Design rounds on a minibinder for a Picosynechococcus DUF2470 protein

Target sequence: MSEIITSAVSDRICNHMNKDHGDAVLLYAKHFGQCHRAEAAKMLSLDETGMALEVTDTTGTEAVRIPFPKTLANAKEAHTVLVEMMQAAQGNPT

Starting binder sequence: MSEEDKRDRELYKEFEKAFDNPELQALFGEYFDIILEKEVLRYKANKTKSKFKKRKYLKRIRELQKKLNKVFKEYYKLYLKKKKELEANQ

The target was a DUF2470 domain-containing protein from an unclassified Picosynechococcus, possibly just one domain of it. The 90-residue binder met it mainly through helices 1 and 2. The target site had a largely nonpolar centre, including Met17, Ala24, Leu27, Leu82, Val83 and Met86, bordered by polar residues such as His16, His21, Asp23, Lys76, Thr80, Gln87 and Gln90. All structures and effects on binding described here were computed, and none was measured.

Round 1. Q25D, in binder helix 2, raised predicted affinity over the starting design. Gln25 had made no lasting contact, whereas Asp25 formed a salt bridge with target Lys76 and lay against target Met1, hydrogen bonding to its backbone. Binder Ala18 and Asp20 also gained hydrogen bonds, to target Lys76 and Ser2 respectively. A negative charge probably suited the space between the lysine and the start of the target chain. The change was kept.

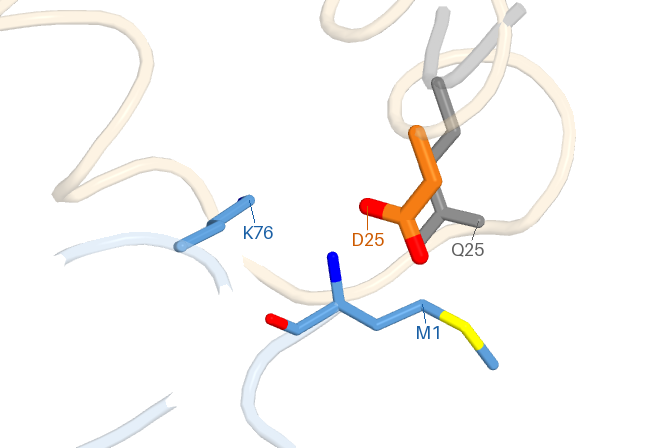
Q25D beside target Met1 and Lys76, with the old side chain in gray, the new one in orange and target residues in blue. Throughout, dashed lines are the polar contacts of just the one model drawn; a bond that most other predictions lack is treated as absent in the text.

Round 2. With E39Q in helix 2, predicted affinity stayed about level with the best design so far. Glutamine rested on target Met86 and Gln87 as glutamate had, but lost the hydrogen bonds to target Gln90. Those bonds and the charge apparently brought little net benefit. The binder retained Glu39.

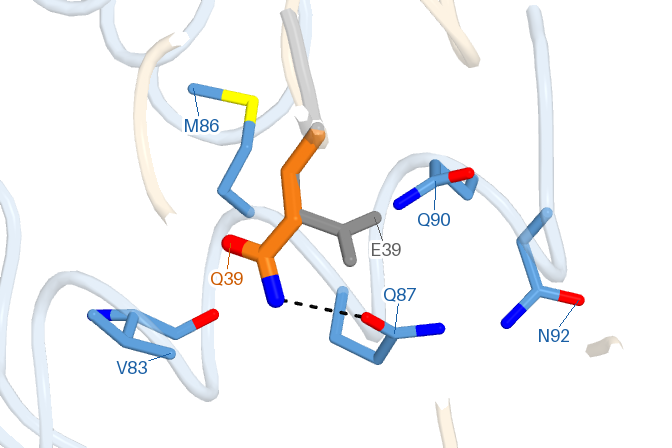
E39Q with target Val83, Met86, Gln87, Gln90 and Asn92.

Round 3. E16P in helix 1 and V40W in helix 2 came together, and predicted affinity fell sharply. Binder Glu16 had touched target Glu77 and Thr80, while Val40 had fitted against target Ala24, Leu27 and Met86. The variant could not be placed reliably on the target. Proline may have disturbed the helix, tryptophan may have been too large, or both. Neither was kept.

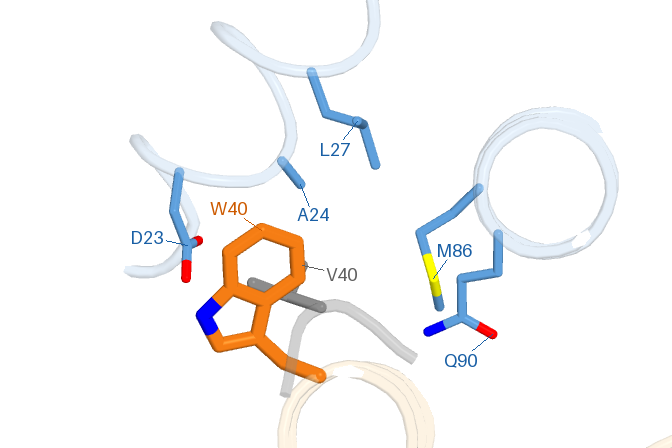
V40W with target Asp23, Ala24, Leu27, Met86 and Gln90.

Round 4. Pairing D20L, in the loop after helix 1, with V40W also brought a steep fall in predicted affinity. Again there was no dependable model of the complex. Leucine could not supply the side-chain hydrogen bonding that binder Asp20 had offered target Ser2. Tryptophan was common to both rounds, which made its bulk a suspect, but it was never tried alone. The pair was dropped.

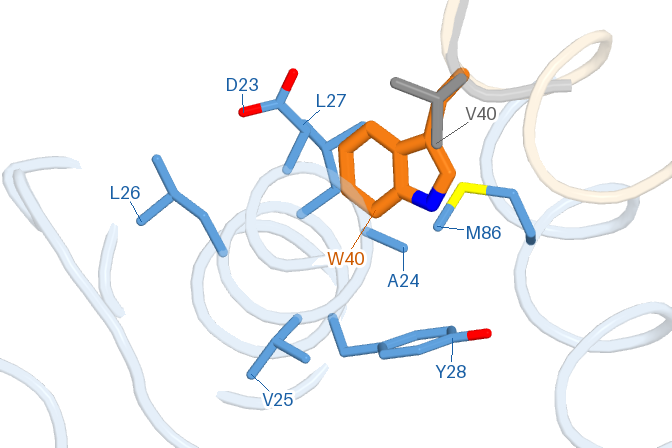
V40W laid onto the earlier design's pose, with target Asp23 through Tyr28 and Met86.

Round 5. After Y12F in helix 1, predicted affinity rose. Tyrosine had lain against target Thr80 and Val83, and phenylalanine kept both while also reaching target His79. Binder Glu16 and Phe28 made new contacts with target Thr80, though binder Arg9 lost a hydrogen bond to target Gln87. Burying an unpaired hydroxyl is costly, so removing it plausibly let the ring settle better. This became the best design so far.

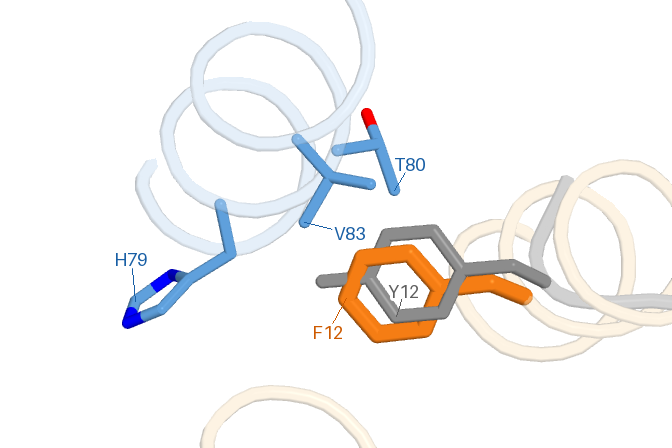
Y12F with target His79, Thr80 and Val83.

Round 6. V40F, in helix 2, lowered predicted affinity. The ring still met target Leu27 and Met86, but touched target Asp23 in place of Ala24. Binder Leu36 also lost target Ala24, and binder Lys44 lost its salt bridge to target Asp23. The larger side chain seemed to push its neighbours off the surface, in keeping with the tryptophan variants. Valine stayed.

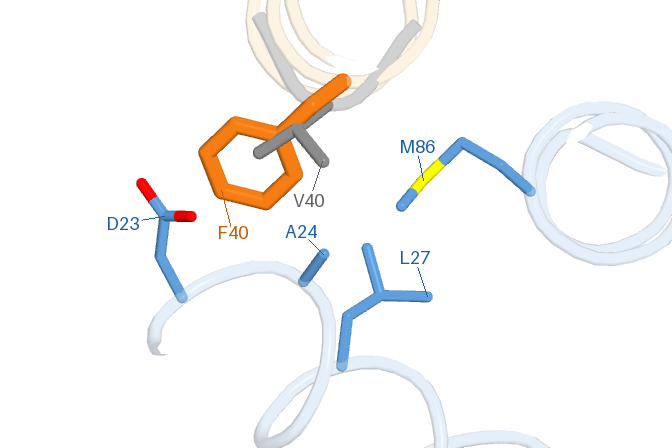
V40F with target Asp23, Ala24, Leu27 and Met86.

Round 7. R9F in helix 1 was combined with E39L in helix 2, and predicted affinity rose. Arg9 had touched only target Gln87, while Phe9 spread across target Thr80, Val83, Glu84 and Gln87. Leu39 kept the contacts with target Met86 and Gln87 and the backbone hydrogen bond to target Gln90, giving up the side-chain one. Both changes put nonpolar surface against the same target helix. The ring's wider reach was a plausible cause, but the two effects were not separated. Both were carried forward.

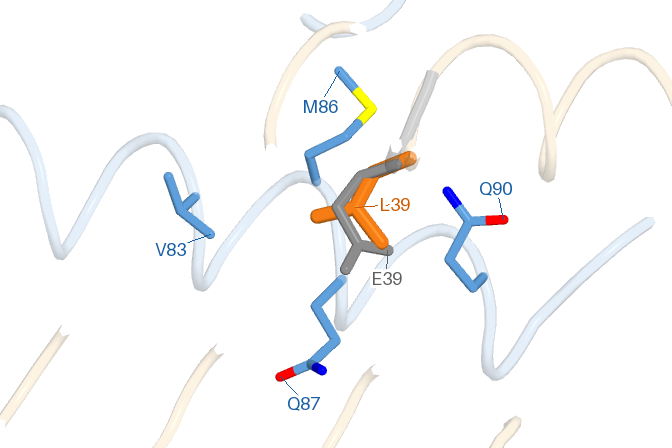
E39L with target Val83, Met86, Gln87 and Gln90.

Round 8. When F28W was made in helix 2, predicted affinity fell. Phenylalanine had contacted target Met1, Lys76 and His79; tryptophan held only His79 of these and added target Thr80. In binder helix 1, Asp5 and Phe9 lost target Gln87, and Phe12 lost target His79. The bigger ring may have shifted that helix, at a cost that a new salt bridge from binder Lys13 to target Glu84 did not repay. The change was discarded.

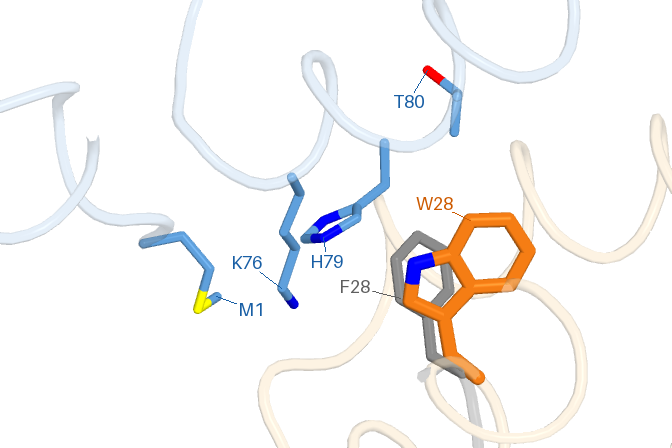
F28W with target Met1, Lys76, His79 and Thr80.

Round 9. L39M and V40A, both in helix 2, left predicted affinity essentially unchanged. Met39 extended to target Val83 while staying beside Met86, Gln87 and Gln90. Ala40 kept target Met86 but no longer reached Ala24 or Leu27, and binder Asp20 and Asp25 lost their salt bridges to target Lys76. Gains and losses may have cancelled, or each may have been small. The best design so far stood.

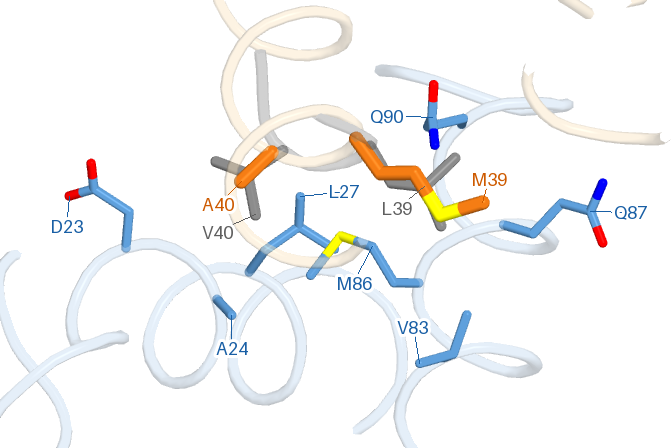
L39M and V40A with target Asp23, Ala24, Leu27, Val83, Met86, Gln87 and Gln90.

Round 10. F15Y in helix 1 produced a fall in predicted affinity. Phe15 had only grazed target Lys76, and Tyr15 had no persistent partner on the target. Nothing else shifted at the interface, so the contacts did not explain the result. Phenylalanine was retained.

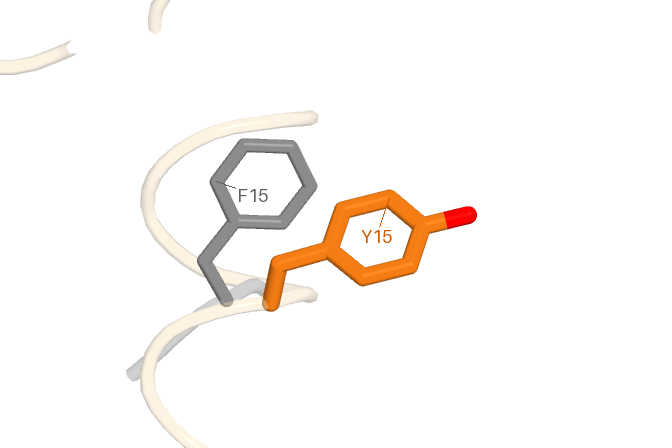
F15Y, with no target residue near enough to draw.

Round 11. With D20G in the loop after helix 1, predicted affinity fell. Aspartate had hydrogen bonded to target Ser2 and paired with the charge of target Lys76, and glycine did neither. Binder Ala18 also lost its backbone hydrogen bond to that lysine, and binder Phe28 lost target Met1. The aspartate probably anchored a loop that glycine left more mobile. The change was not kept.

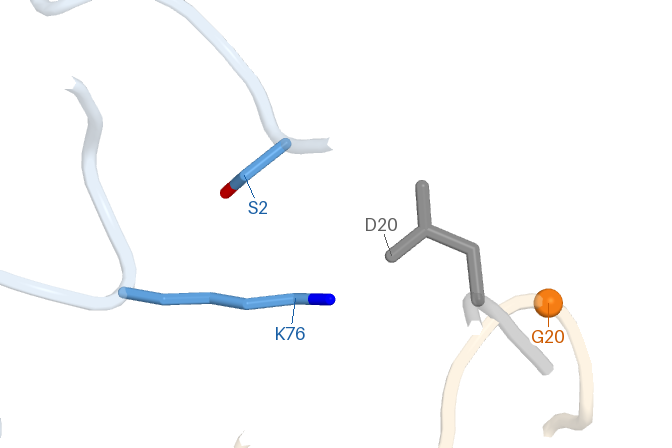
D20G with target Ser2 and Lys76.

Round 12. A88K, in helix 3, made no appreciable difference to predicted affinity. Neither side chain engaged the target, and a new contact elsewhere, between binder Tyr43 and target Pro93, brought no evident benefit. Alanine stayed.

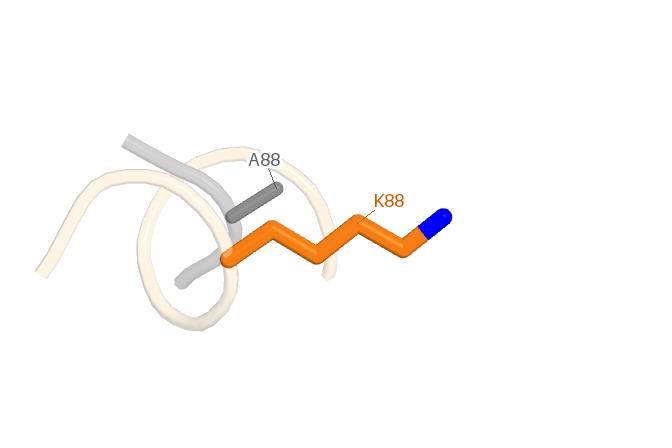
A88K, with no target residue close enough to show.

Round 13. Y43S in helix 2 left predicted affinity about where it was. Serine gave up the ring's packing against target Leu27 and Gln90 but preserved the backbone hydrogen bond to the latter. The ring therefore seemed to contribute little despite lying at the interface. The best design so far kept its tyrosine.

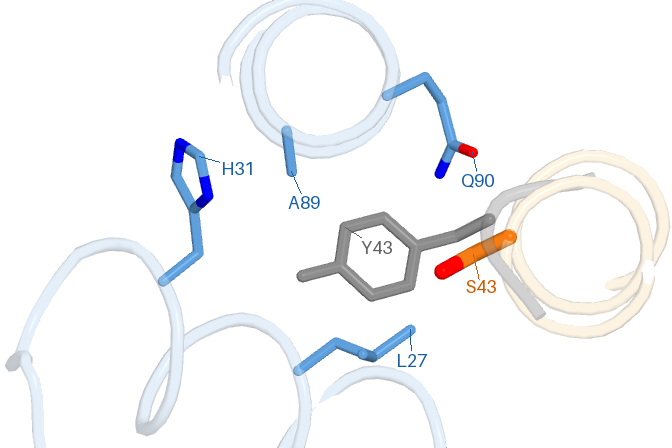
Y43S with target Leu27, His31, Ala89 and Gln90.

Round 14. Together, F12M in helix 1 and Y31I in helix 2 raised predicted affinity. Met12 covered target His79, Thr80 and Val83, just as Phe12 had, and binder position 31 had no stable target contact before or after. Binder Glu16 gained a backbone hydrogen bond to target Lys76, while binder Asp20 lost its salt bridge to it. Flexible methionine may have fitted the patch better, or isoleucine may have acted within the binder's fold; the contacts did not settle this. Both were kept.

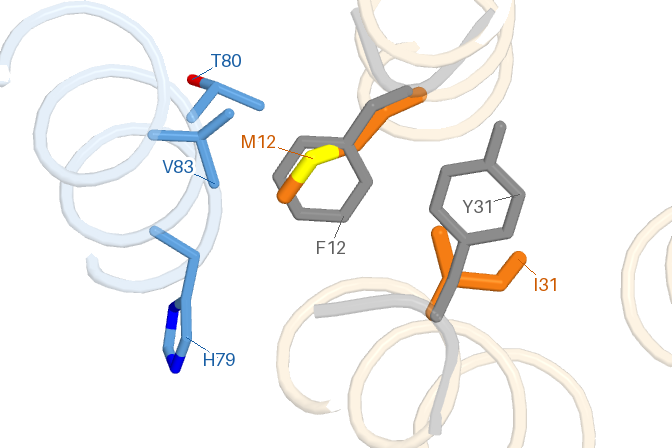
F12M and Y31I with target His79, Thr80 and Val83.

Round 15. Following Y43I in helix 2, predicted affinity held roughly steady. Isoleucine kept target Leu27 and Ala89, lost target Pro93, and leaned on target Gln90 without the earlier backbone hydrogen bond. As with serine, the position appeared tolerant. The change was not carried forward.

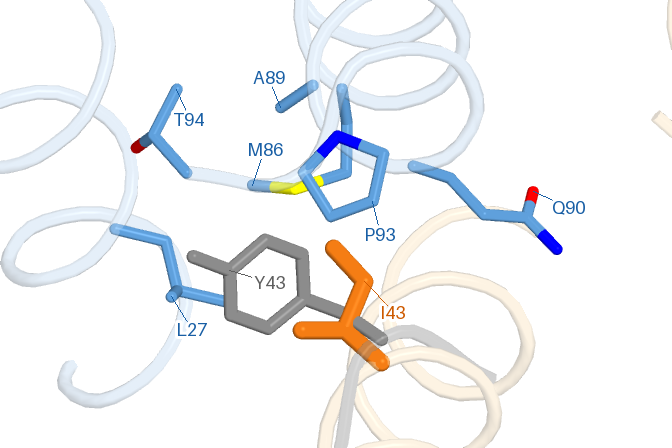
Y43I with target Leu27, Met86, Ala89, Gln90, Pro93 and Thr94.

Round 16. L36F and K47A were made in helix 2, and predicted affinity fell steeply. Leu36 had sat among target Met17, His21, Ala24 and Met86. Phe36 touched all of these plus target Tyr28, Leu82 and Val83, while binder position 47 had no regular target contact in either form. The added contacts may have reflected crowding in a space that leucine already filled, though an effect of losing the lysine could not be excluded. Both were dropped.

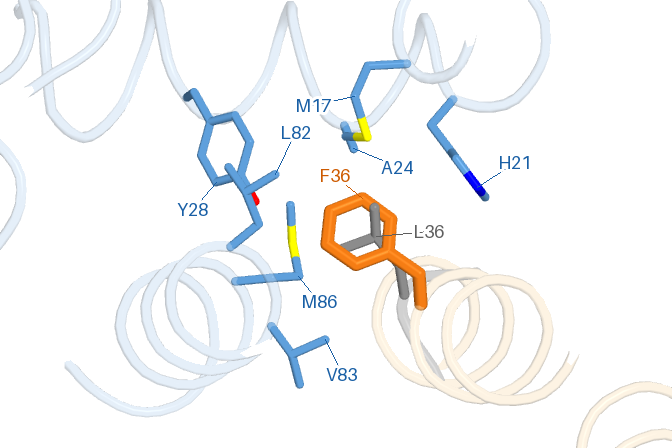
L36F with target Met17, His21, Ala24, Tyr28, Leu82, Val83 and Met86.

Round 17. With F15L and E16G in helix 1, predicted affinity hardly moved. Leu15 lost a marginal contact with target Lys76. Gly16 kept the backbone hydrogen bond to that lysine, but shed glutamate's packing against target Lys76, Glu77 and Thr80 and its hydrogen bond to the threonine. Relief of charge repulsion with target Glu77 may have offset those losses. Neither change was adopted.

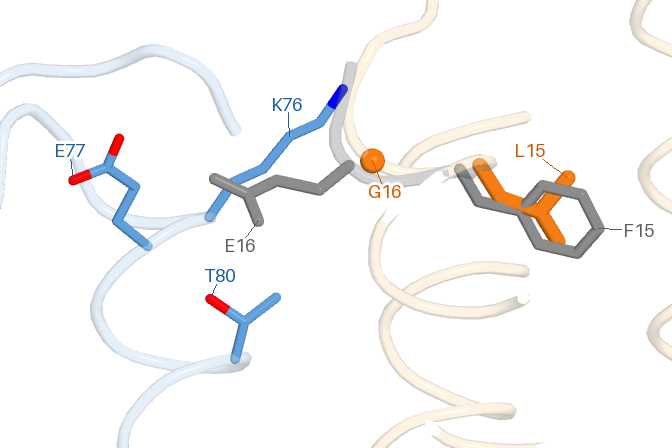
E16G and F15L with target Lys76, Glu77 and Thr80.

Round 18. M1N at the binder's amino terminus and M12N in helix 1 lowered predicted affinity. Asn1 lost methionine's contact with target Gln87. Asn12 only brushed target Thr80 and Val83, where Met12 had covered both along with target His79. Binder Asp5, Phe9 and Glu16 lost contacts too. A short polar side chain probably suited position 12 poorly, although the two changes were not tested apart. Both methionines were retained.

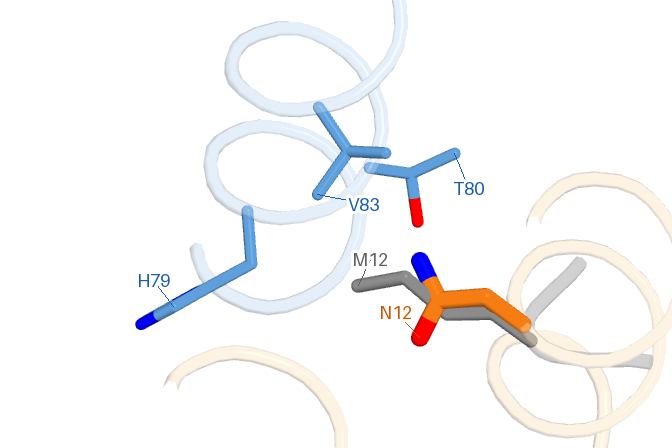
M12N with target His79, Thr80 and Val83.

The best design overall came from round 14. It differed from the start by R9F, Y12M, Q25D, Y31I and E39L. Its predicted affinity was far higher, and its interface was modelled with confidence.

Final binder sequence: MSEEDKRDFELMKEFEKAFDNPELDALFGEIFDIILEKLVLRYKANKTKSKFKKRKYLKRIRELQKKLNKVFKEYYKLYLKKKKELEANQ

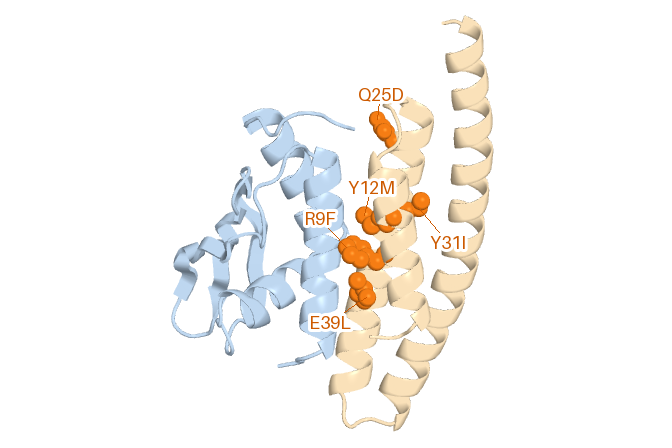
The whole final complex, with the target in pale blue, the binder in pale orange and the side chains that differ from the start as orange spheres.

The predictions favored a binder that covered the target's nonpolar centre with hydrophobic side chains of fitting size. In binder helix 2, Leu36 and Val40 lay over target Ala24 and Met86, Leu39 met target Met86 and Gln87, and Phe28 rested on target Lys76 and His79. In binder helix 1, Phe9 and a sizeable nonpolar residue at 12, methionine or phenylalanine, covered target Thr80 and Val83. Binder Phe32 and Ile35 also sat on target Val83, but were never varied.

At the rim, the predictions favored aspartates at binder positions 20 and 25, which hydrogen bonded to target Ser2 and Met1 and in some models paired with target Lys76. Binder Asp33 bonded to target His16 and His21, and binder Lys44 to target Asp23, though their worth went untested. Binder positions 43 and 88 tolerated the changes tried.

The predictions argued against extra bulk at binder positions 28 and 40, tyrosine in place of phenylalanine at 12 or 15, and glycine at 20. Paired changes also cast doubt on phenylalanine at 36, asparagine at 12, proline at 16 and leucine at 20. Against this target, a side chain that fitted its space tended to be favored over a larger one, even when the larger one touched more of the surface.